# Fitting a minibinder to a mixed surface

How can one small protein cover greasy side chains, accommodate positive charges and satisfy exposed backbone all at once? That is the problem posed by this site on a bacterial 4Fe-4S Mo/W bis-MGD-type domain-containing protein. Every structure and every effect on binding described here comes from computer prediction, not from experiment.

Target sequence: MEKRDLTCIGCPLGCQITVTMENGEVTDVKGNTCPRGDKYAREEVTNPTRVVTSIVKVEGGNLAAVSVKTKDVIPKGKIFDILDEIKPVVVKAPVKIGDVIVPNVAGTGVDVIATKNIQAV

Starting binder, 91 residues: GYEGYSAKELMAELRALIQEIKNSEGGKMSRKQFNEMIEIQKELIKFLRKDMKKEALETLNYFAEEENIEVPTEEMIDFAMMLIDIVQDMQ

This is the structural model for those sequences.
């Protein structure tokens, strides 16, 4: 039997949730006040996913870097692999919001996209 | 300030601030919340490996330089959550 304590971010209340697990399976969730808290807690302990945010260097732009993010969630265990793939990338201005900067990052099937426009200079 | 806080204390403060921001109408960060996000994260970055510190600080400084434009609250929260995950895994 394993217990994990979480703070729910699925609703404004920020409930303190305790998840009980046996053999890798969630057996109980306590402390949530709404169904979102229950769902969040179960997913977090079994298959945590995240969005990765970073910057990429830009040549010839009105800014020397552009913010980027994964277009969708990726497995938490892939965060370092994704950051390692982003780190060496340099793009040329102009950059448009939504431009694919790194396709299929770390084999996740998810693209890294630009989140800001950068004008050429 | 947050000098002298442990990594666990800084992560707890940052999580609490993220919850506060998500509780705000429209999900937008106030100037005060923005400044506090920056301050906590600067201290939390000190717990990263040396080569990770540089990249994390550059990203955080990028968001700070954009303060005269509406701060992209979602991207800041995503970065903060990523920073928490990285530091937590190093503990």
């Amino acid at each position: 039997m394993e217990k994990r304590d979480l703070t729910c971010i699925g609703c404004p209340l920020g409930c303190q949730i305790t998840v009980t697990m046996e053999n890798g399976e969630v057996t109980d969730v306590k402390g949530n006040t709404c169904p979102r808290g229950d769902k969040y807690a179960r997913e977090e302990v079994t298959n945590p996913t995240r969005v990765v945010t970073s910057i990429v260097k830009v040549e010839g732009g009105n800014l020397a870097a552009v913010s980027v993010k994964t277009k969708d969630v990726i497995p938490k265990g892939k965060i370092f692999d994704i950051l390692d793939e982003i780190k060496p990338v340099v793009v040329k201005a102009p950059v448009k919001i939504g431009d694919v900067i790194v396709p299929n990052v770390a084999g996740t099937g998810v693209d890294v996209i630009a989140t800001k426009n950068i004008q050429a200079v | 300030g947050y000098e002298g806080y442990s990594a666990k204390e800084l992560m707890a403060e940052l999580r609490a601030l993220i919850q506060e921001i998500k509780n705000s109408e429209g999900g937008k960060m106030s100037r005060k919340q923005f400044n506090e996000m920056i301050e906590i994260q600067k201290e939390l970055i000190k717990f990263l490996r040396k080569d990770m510190k540089k990249e994390a600080l550059e990203t955080l400084n990028y968001f700070a330089e954009e303060e005269n434009i509406e701060v992209p609250t979602e991207e800041m929260i995503d970065f903060a959550m990523m920073l928490i995950d990285i530091v937590q895994d190093m503990q």

At the outset, the binder's helices 3 and 4 lie across the target's strands and a helix bearing Ile79, Phe80 and Leu83, while binder helix 1 meets a target loop at Pro12. Each variant is made from the best design so far, the incumbent, and compared with it.

## 1. What does Ile69→Val do in a binder loop?

The mutation is predicted to be harmful. Ile69 has no lasting contact with the target, and the variant yields no reliable pose, so the contacts offer no explanation. The starting design stays.

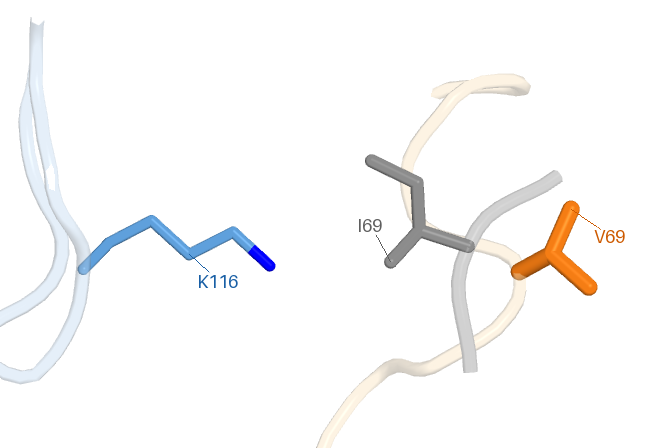
Binder Ile69→Val near target Lys116, laid onto the earlier pose, with the old side chain gray, the new one orange and target residues blue. The close-ups each come from a single predicted structure, whose polar contacts are dashed; the text goes by what most predictions agree on, which may be fewer bonds.

## 2. How does Asp89→Ser fare near the end of helix 4?

It scores below the incumbent. Binder Asp89 only grazes target Lys76, but serine gives up a negative charge near that lysine, which may matter. The variant cannot be placed with confidence, so this remains a guess.

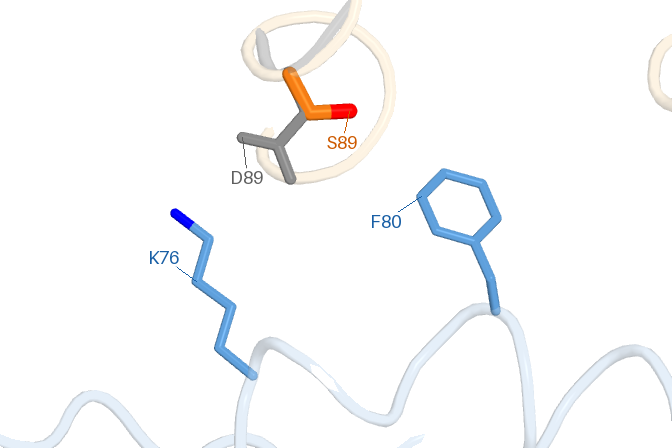
Binder Asp89→Ser laid onto the earlier pose, with target Lys76 and Phe80.

## 3. What follows from the charge reversal Glu75→Arg?

It is predicted to be harmless but brings no gain, and it is not kept. Glu75, on binder helix 4, just brushes target Thr53 and Thr115, suggesting that little depends on its charge. The variant's own pose is uncertain.

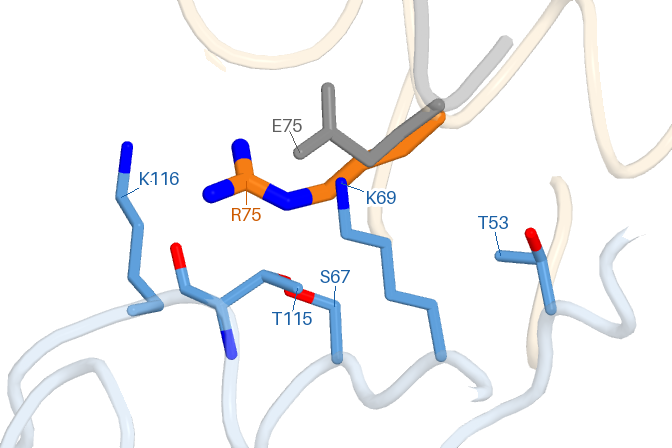
Binder Glu75→Arg laid onto the earlier pose, with target Thr53, Thr115 and Lys116.

## 4. What about Met82→Lys, midway along helix 4?

This is computed to be unfavorable. Binder Met82 nestles against target Val52, Thr53, Ile79 and Leu83, a mostly nonpolar patch. Lysine is similarly long and flexible, but burying its charge there would probably be costly. No dependable pose emerges to confirm this.

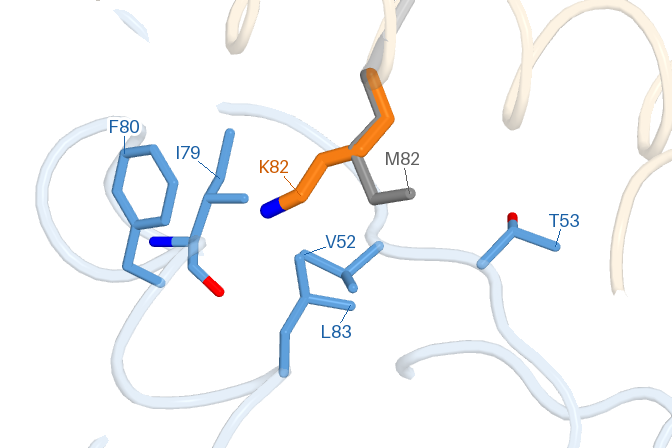
Binder Met82→Lys laid onto the earlier pose, with target Val52, Thr53, Ile79 and Leu83.

## 5. Does Lys22→Arg make a difference in helix 1?

It scores above the starting design and becomes the incumbent. Lys22 skims target Ile9, whereas Arg22 skims Pro12, and the pose shifts. Binder Arg15 now hydrogen-bonds to the backbone of target Cys8, and both Arg15 and Ile18 rest on Pro12. Binder Asp85 and Ile86 lose their packing against target Lys76 and Ile79, respectively. The benefit seems to come from reseating helix 1 on the loop more than from Arg22's own light contact.

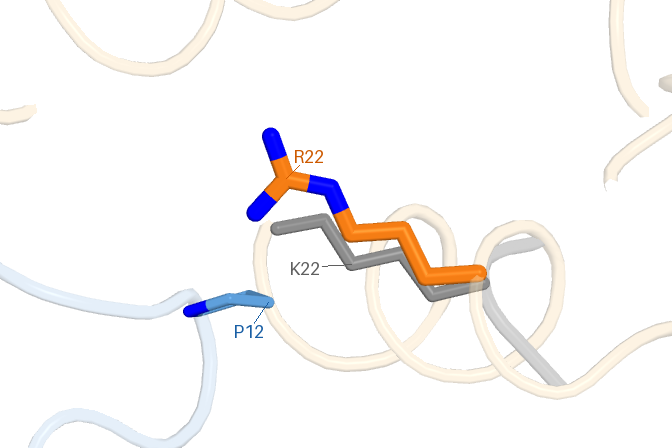
Binder Lys22→Arg with target Pro12, the old binder laid onto the new pose.

## 6. How do Met82→Asn and Asp89→Trp work together?

The pair is predicted to be harmful. On binder helix 4, Asn82 trades methionine's packing on target Val52 and Thr53 for hydrogen bonds to the backbone of Val51 and Thr53. Trp89 only grazes target Lys76, with which Asp89 forms a salt bridge in the incumbent. The pose shifts, and binder Arg15 and Ile18 leave Pro12. Either mutation could be responsible, but the new hydrogen bonds evidently do not cover the losses.

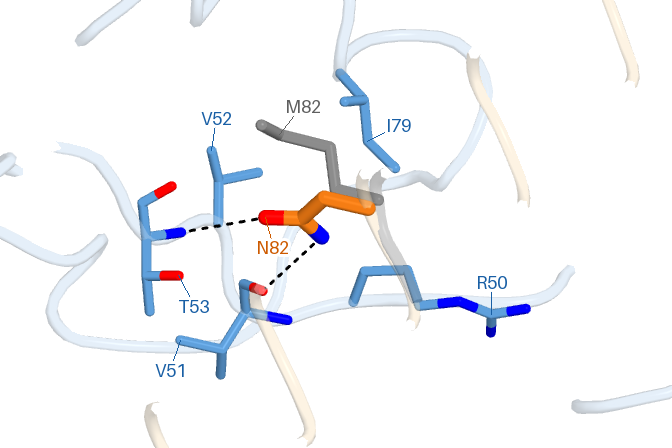
Binder Met82→Asn with target Val51, Val52 and Thr53, the old binder laid onto the new pose.

## 7. What happens with Arg15→Lys in helix 1?

The variant scores below the incumbent. Binder Arg15 hydrogen-bonds to the backbone of target Cys8, Cys11 and Pro12 and lies against Pro12 and Gly14. Lys15 holds no steady contact, and in the shifted pose binder Ile18 and Met81 also leave Pro12. Charge alone appears insufficient: arginine's flat guanidinium group can reach several backbone carbonyls at once, which lysine's single amine does less readily.

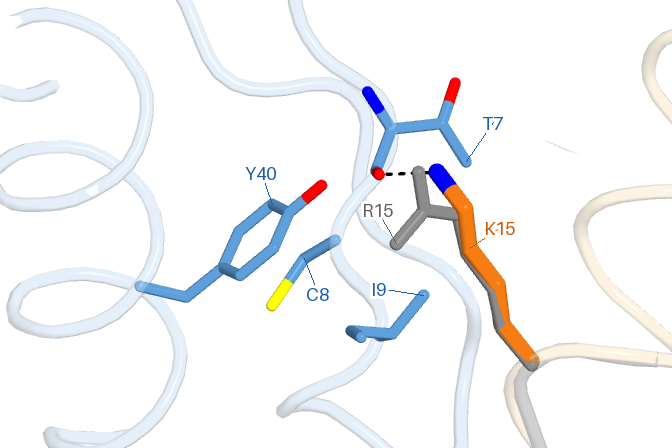
Binder Arg15→Lys with target Thr7, Cys8 and Ile9, the old binder laid onto the new pose.

## 8. What is the effect of Gln88→Ala in helix 4?

It is computed to be unfavorable. Binder Gln88 leans on target Thr7 and hydrogen-bonds to its backbone, while the short, nonpolar alanine does neither. The pose moves, and binder Arg15 loses its bond to Cys8 and its packing on Pro12. Glutamine may therefore help hold the binder in register with the loop.

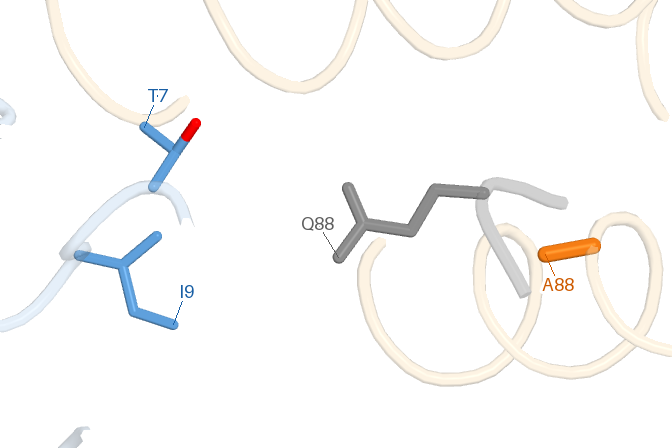
Binder Gln88→Ala with target Thr7 and Ile9.

## 9. What if Arg15→Lys is paired with Ile86→Val?

This variant scores far below the incumbent and has no trustworthy pose. It gives up the arginine that binds the target loop and shortens the helix 4 residue that touches target Phe80. Since Arg15→Lys alone does less predicted damage, the smaller valine probably adds to the loss.

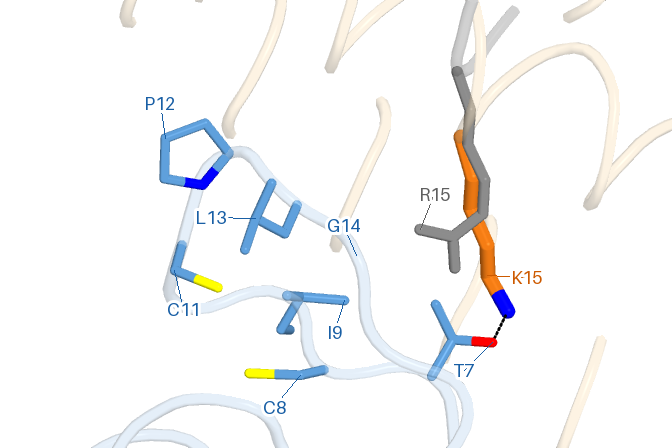
Binder Arg15→Lys with the target loop, including Cys8, Cys11, Pro12 and Gly14.

## 10. How does Met52→Tyr fare in helix 3?

The mutation is predicted to be helpful and is carried forward. Binder Met52 touches only target Phe80, whereas Tyr52 spans Phe80 and Leu83. A broad aromatic ring plausibly covers more of this hydrophobic helix face. Elsewhere, binder Tyr62 gains a hydrogen bond to the backbone of target Ala65.

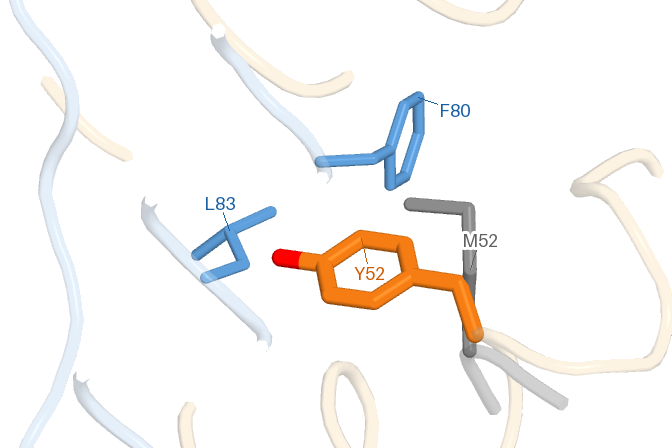
Binder Met52→Tyr with target Phe80 and Leu83.

## 11. What comes of Glu75→Asn?

It scores level with the incumbent and is set aside. Binder Glu75 now rests on target Thr115, while the shorter Asn75 only brushes Thr53, Ser67 and Thr115. Binder Phe63 and Glu66 pick up packing on target Thr53 and Lys116, respectively, with no net benefit. Again the negative charge looks dispensable.

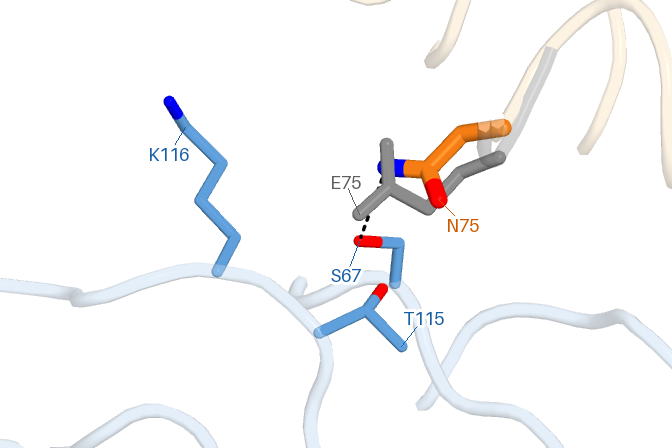
Binder Glu75→Asn with target Ser67, Thr115 and Lys116.

## 12. What does the nonpolar swap Arg15→Val do?

It is computed to be unfavorable. In this incumbent, binder Arg15 lies along target Pro12 and Gly14, whereas Val15 meets Ile9 instead. Binder Gln19 gains contact with Pro12, but that does not compensate. Valine presumably lacks both the reach and the hydrogen-bond donors that suit this loop.

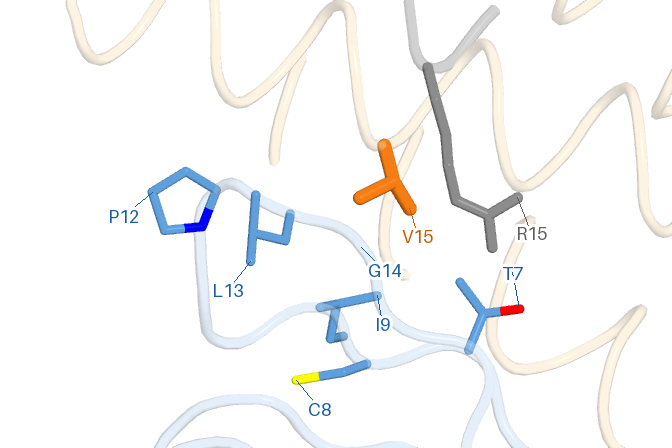
Binder Arg15→Val with target Ile9, Pro12 and Gly14.

## 13. And Arg15→Asn together with Glu55→Asn?

The combination scores below the incumbent. Binder Asn15 loses arginine's contacts with target Pro12 and Gly14 and makes no stable ones of its own. On helix 3, Asn55 hydrogen-bonds to target Ser54, which Glu55 only skims, while binder Arg49 comes off Phe80. Losing Arg15 is a likely cause, given the earlier variants, but the effect of Asn55 cannot be separated out.

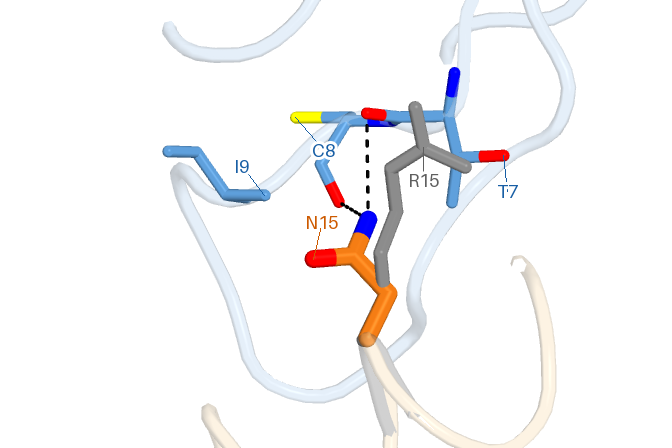
Binder Arg15→Asn with target Thr7, Cys8 and Ile9, the old binder laid onto the new pose.

## 14. How does Thr59→Tyr play out in helix 3?

It is predicted to be harmful. Binder Thr59 sits against target Ser54 and Ile55. Tyr59 keeps both and adds Thr53, and binder Tyr62 gains contact with Lys116, so the contacts do not explain the decline. The ring may simply be too bulky for a spot so close to the target strand.

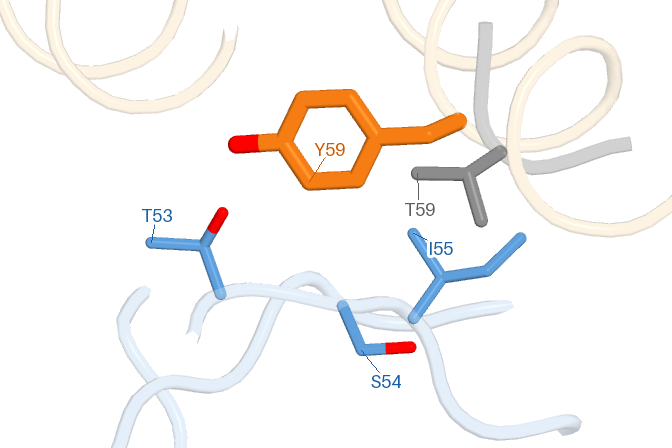
Binder Thr59→Tyr with target Thr53, Ser54 and Ile55.

## 15. What do Glu75→Ser and Ile86→Phe do in helix 4?

Together they are computed to be favorable, and both enter the incumbent. Binder Ser75 hydrogen-bonds to target Thr115, where glutamate only packs. Phe86 extends isoleucine's contact with target Phe80 to include Ile79 and Leu83. Binder Arg15 gains a bond to the Pro12 backbone and Gln19 settles on that proline, though Tyr62 loses its bond to Ala65. Both mutations make chemical sense, and neither can take the credit alone.

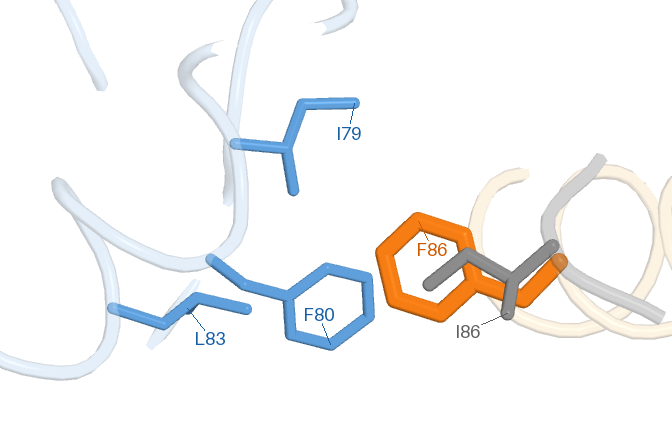
Binder Ile86→Phe with target Ile79, Phe80 and Leu83.

## 16. What does the reversion Arg22→Lys do now?

It scores far below the incumbent. Binder Arg22 by now lies against target Pro12, while lysine finds no lasting contact. Binder Arg15 also loses its bonds to the backbone of Cys11 and Pro12. This supports the inference that Arg22 steadies helix 1 on the loop.

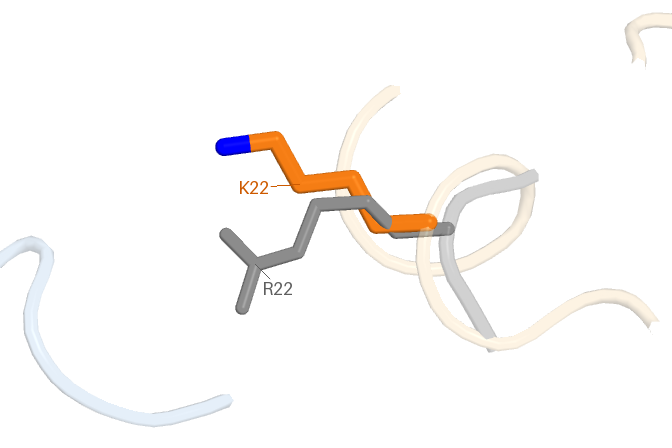
Binder Arg22→Lys, the old binder laid onto the new pose, with no target residue near enough to draw.

## 17. What does the added hydroxyl of Phe63→Tyr bring?

It is predicted to be very harmful. Phe63, on binder helix 3, rests on target Ser67, which Tyr63 only grazes. More distant contacts go too: binder Gln19 with target Leu13, Met81 with Pro12, and Met82 with Thr53. Perhaps the hydroxyl finds neither room nor a partner and disturbs how the helices sit.

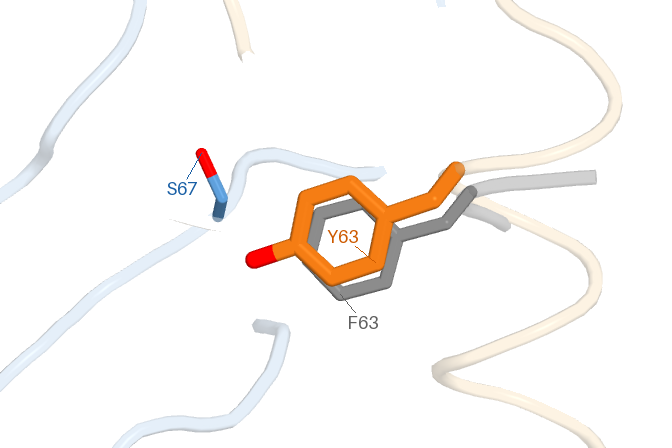
Binder Phe63→Tyr with target Ser67.

## 18. What happens with Glu58→Pro in helix 3?

It is computed to be strongly unfavorable. Both the old and new binder residues just brush target Ile55, so the local contact explains little. Proline lacks the backbone NH that a helix needs and may distort this one. Although binder Glu55 gains contact with target Phe80 and Leu83, Arg49 leaves Phe80 and Arg15 loses its bonds to Cys11 and Pro12.

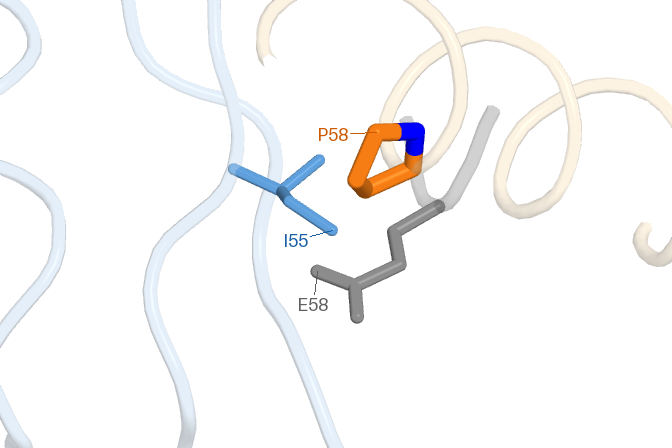
Binder Glu58→Pro with target Ile55.

## 19. What is the result of Arg15→Gly?

The variant scores far below the incumbent. Binder Arg15's backbone bonds to target Cys8, Cys11 and Pro12 vanish, leaving Gly15 in faint contact with Ile9. The pose shifts, and a new salt bridge from binder Glu74 to target Lys69 does not offset the losses, which include Ile18 on Pro12 and Thr59 on Ile55. Glycine removes the side chain and may also loosen helix 1.

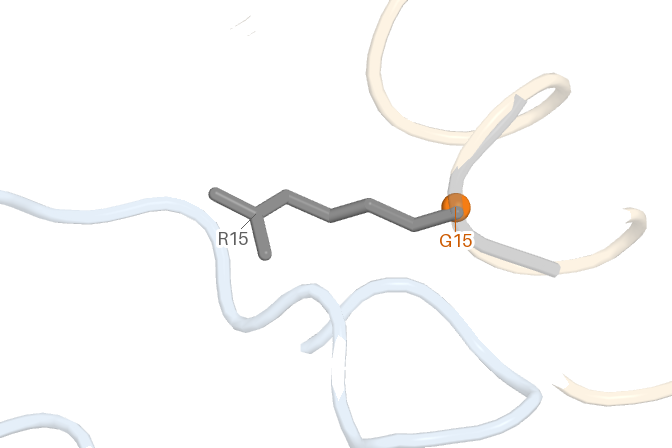
Binder Arg15→Gly, the old binder laid onto the new pose, with no target residue near enough to draw.

## The resulting design and what the target asks of it

The overall best is variant 15, carrying Lys22→Arg, Met52→Tyr, Glu75→Ser and Ile86→Phe. It scores far above the starting design, and its interface is predicted with confidence.

Final binder: GYEGYSAKELMAELRALIQEIRNSEGGKMSRKQFNEMIEIQKELIKFLRKDYKKEALETLNYFAEEENIEVPTESMIDFAMMLIDFVQDMQ

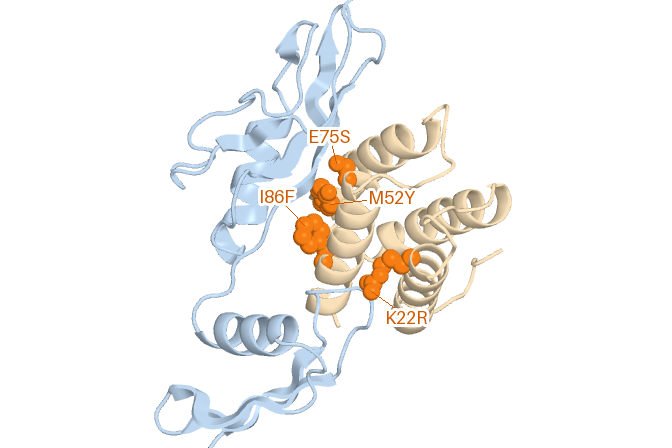
The whole final complex, with the target pale blue, the binder pale orange and the side chains that differ from the start as orange spheres.

At the target's Cys8–Pro12 loop, the predictions favor arginine at binder position 15 to donate hydrogen bonds to the backbone, and another at 22 against Pro12. Binder Ile18, Gln19 and Met81 also surround that proline, and Gln88 holds the nearby Thr7 backbone.

On the hydrophobic face formed by target Ile79, Phe80 and Leu83, they favor aromatic rings: binder Tyr52 and probably Phe86, which appears only alongside Ser75. Against the target strands, they favor keeping the binder's nonpolar Met82, compact Thr59 and hydroxyl-free Phe63. Binder Tyr62 also covers these strands, though it is never varied.

Around the edge, binder Glu66, Asp85 and Asp89 pair with target Lys116, Arg50 and Lys76, respectively. Only Asp89 is varied, and those results favor keeping the acid. Binder position 75 appears tolerant of different polar side chains.

The predictions argue against swapping either arginine for lysine, shortening binder residue 15 or 88, putting a charge at 82, adding bulk at 59 or 63, and placing proline within helix 3. They also show that an extra contact or hydrogen bond need not improve a design, particularly when the hold on the target loop is lost along the way.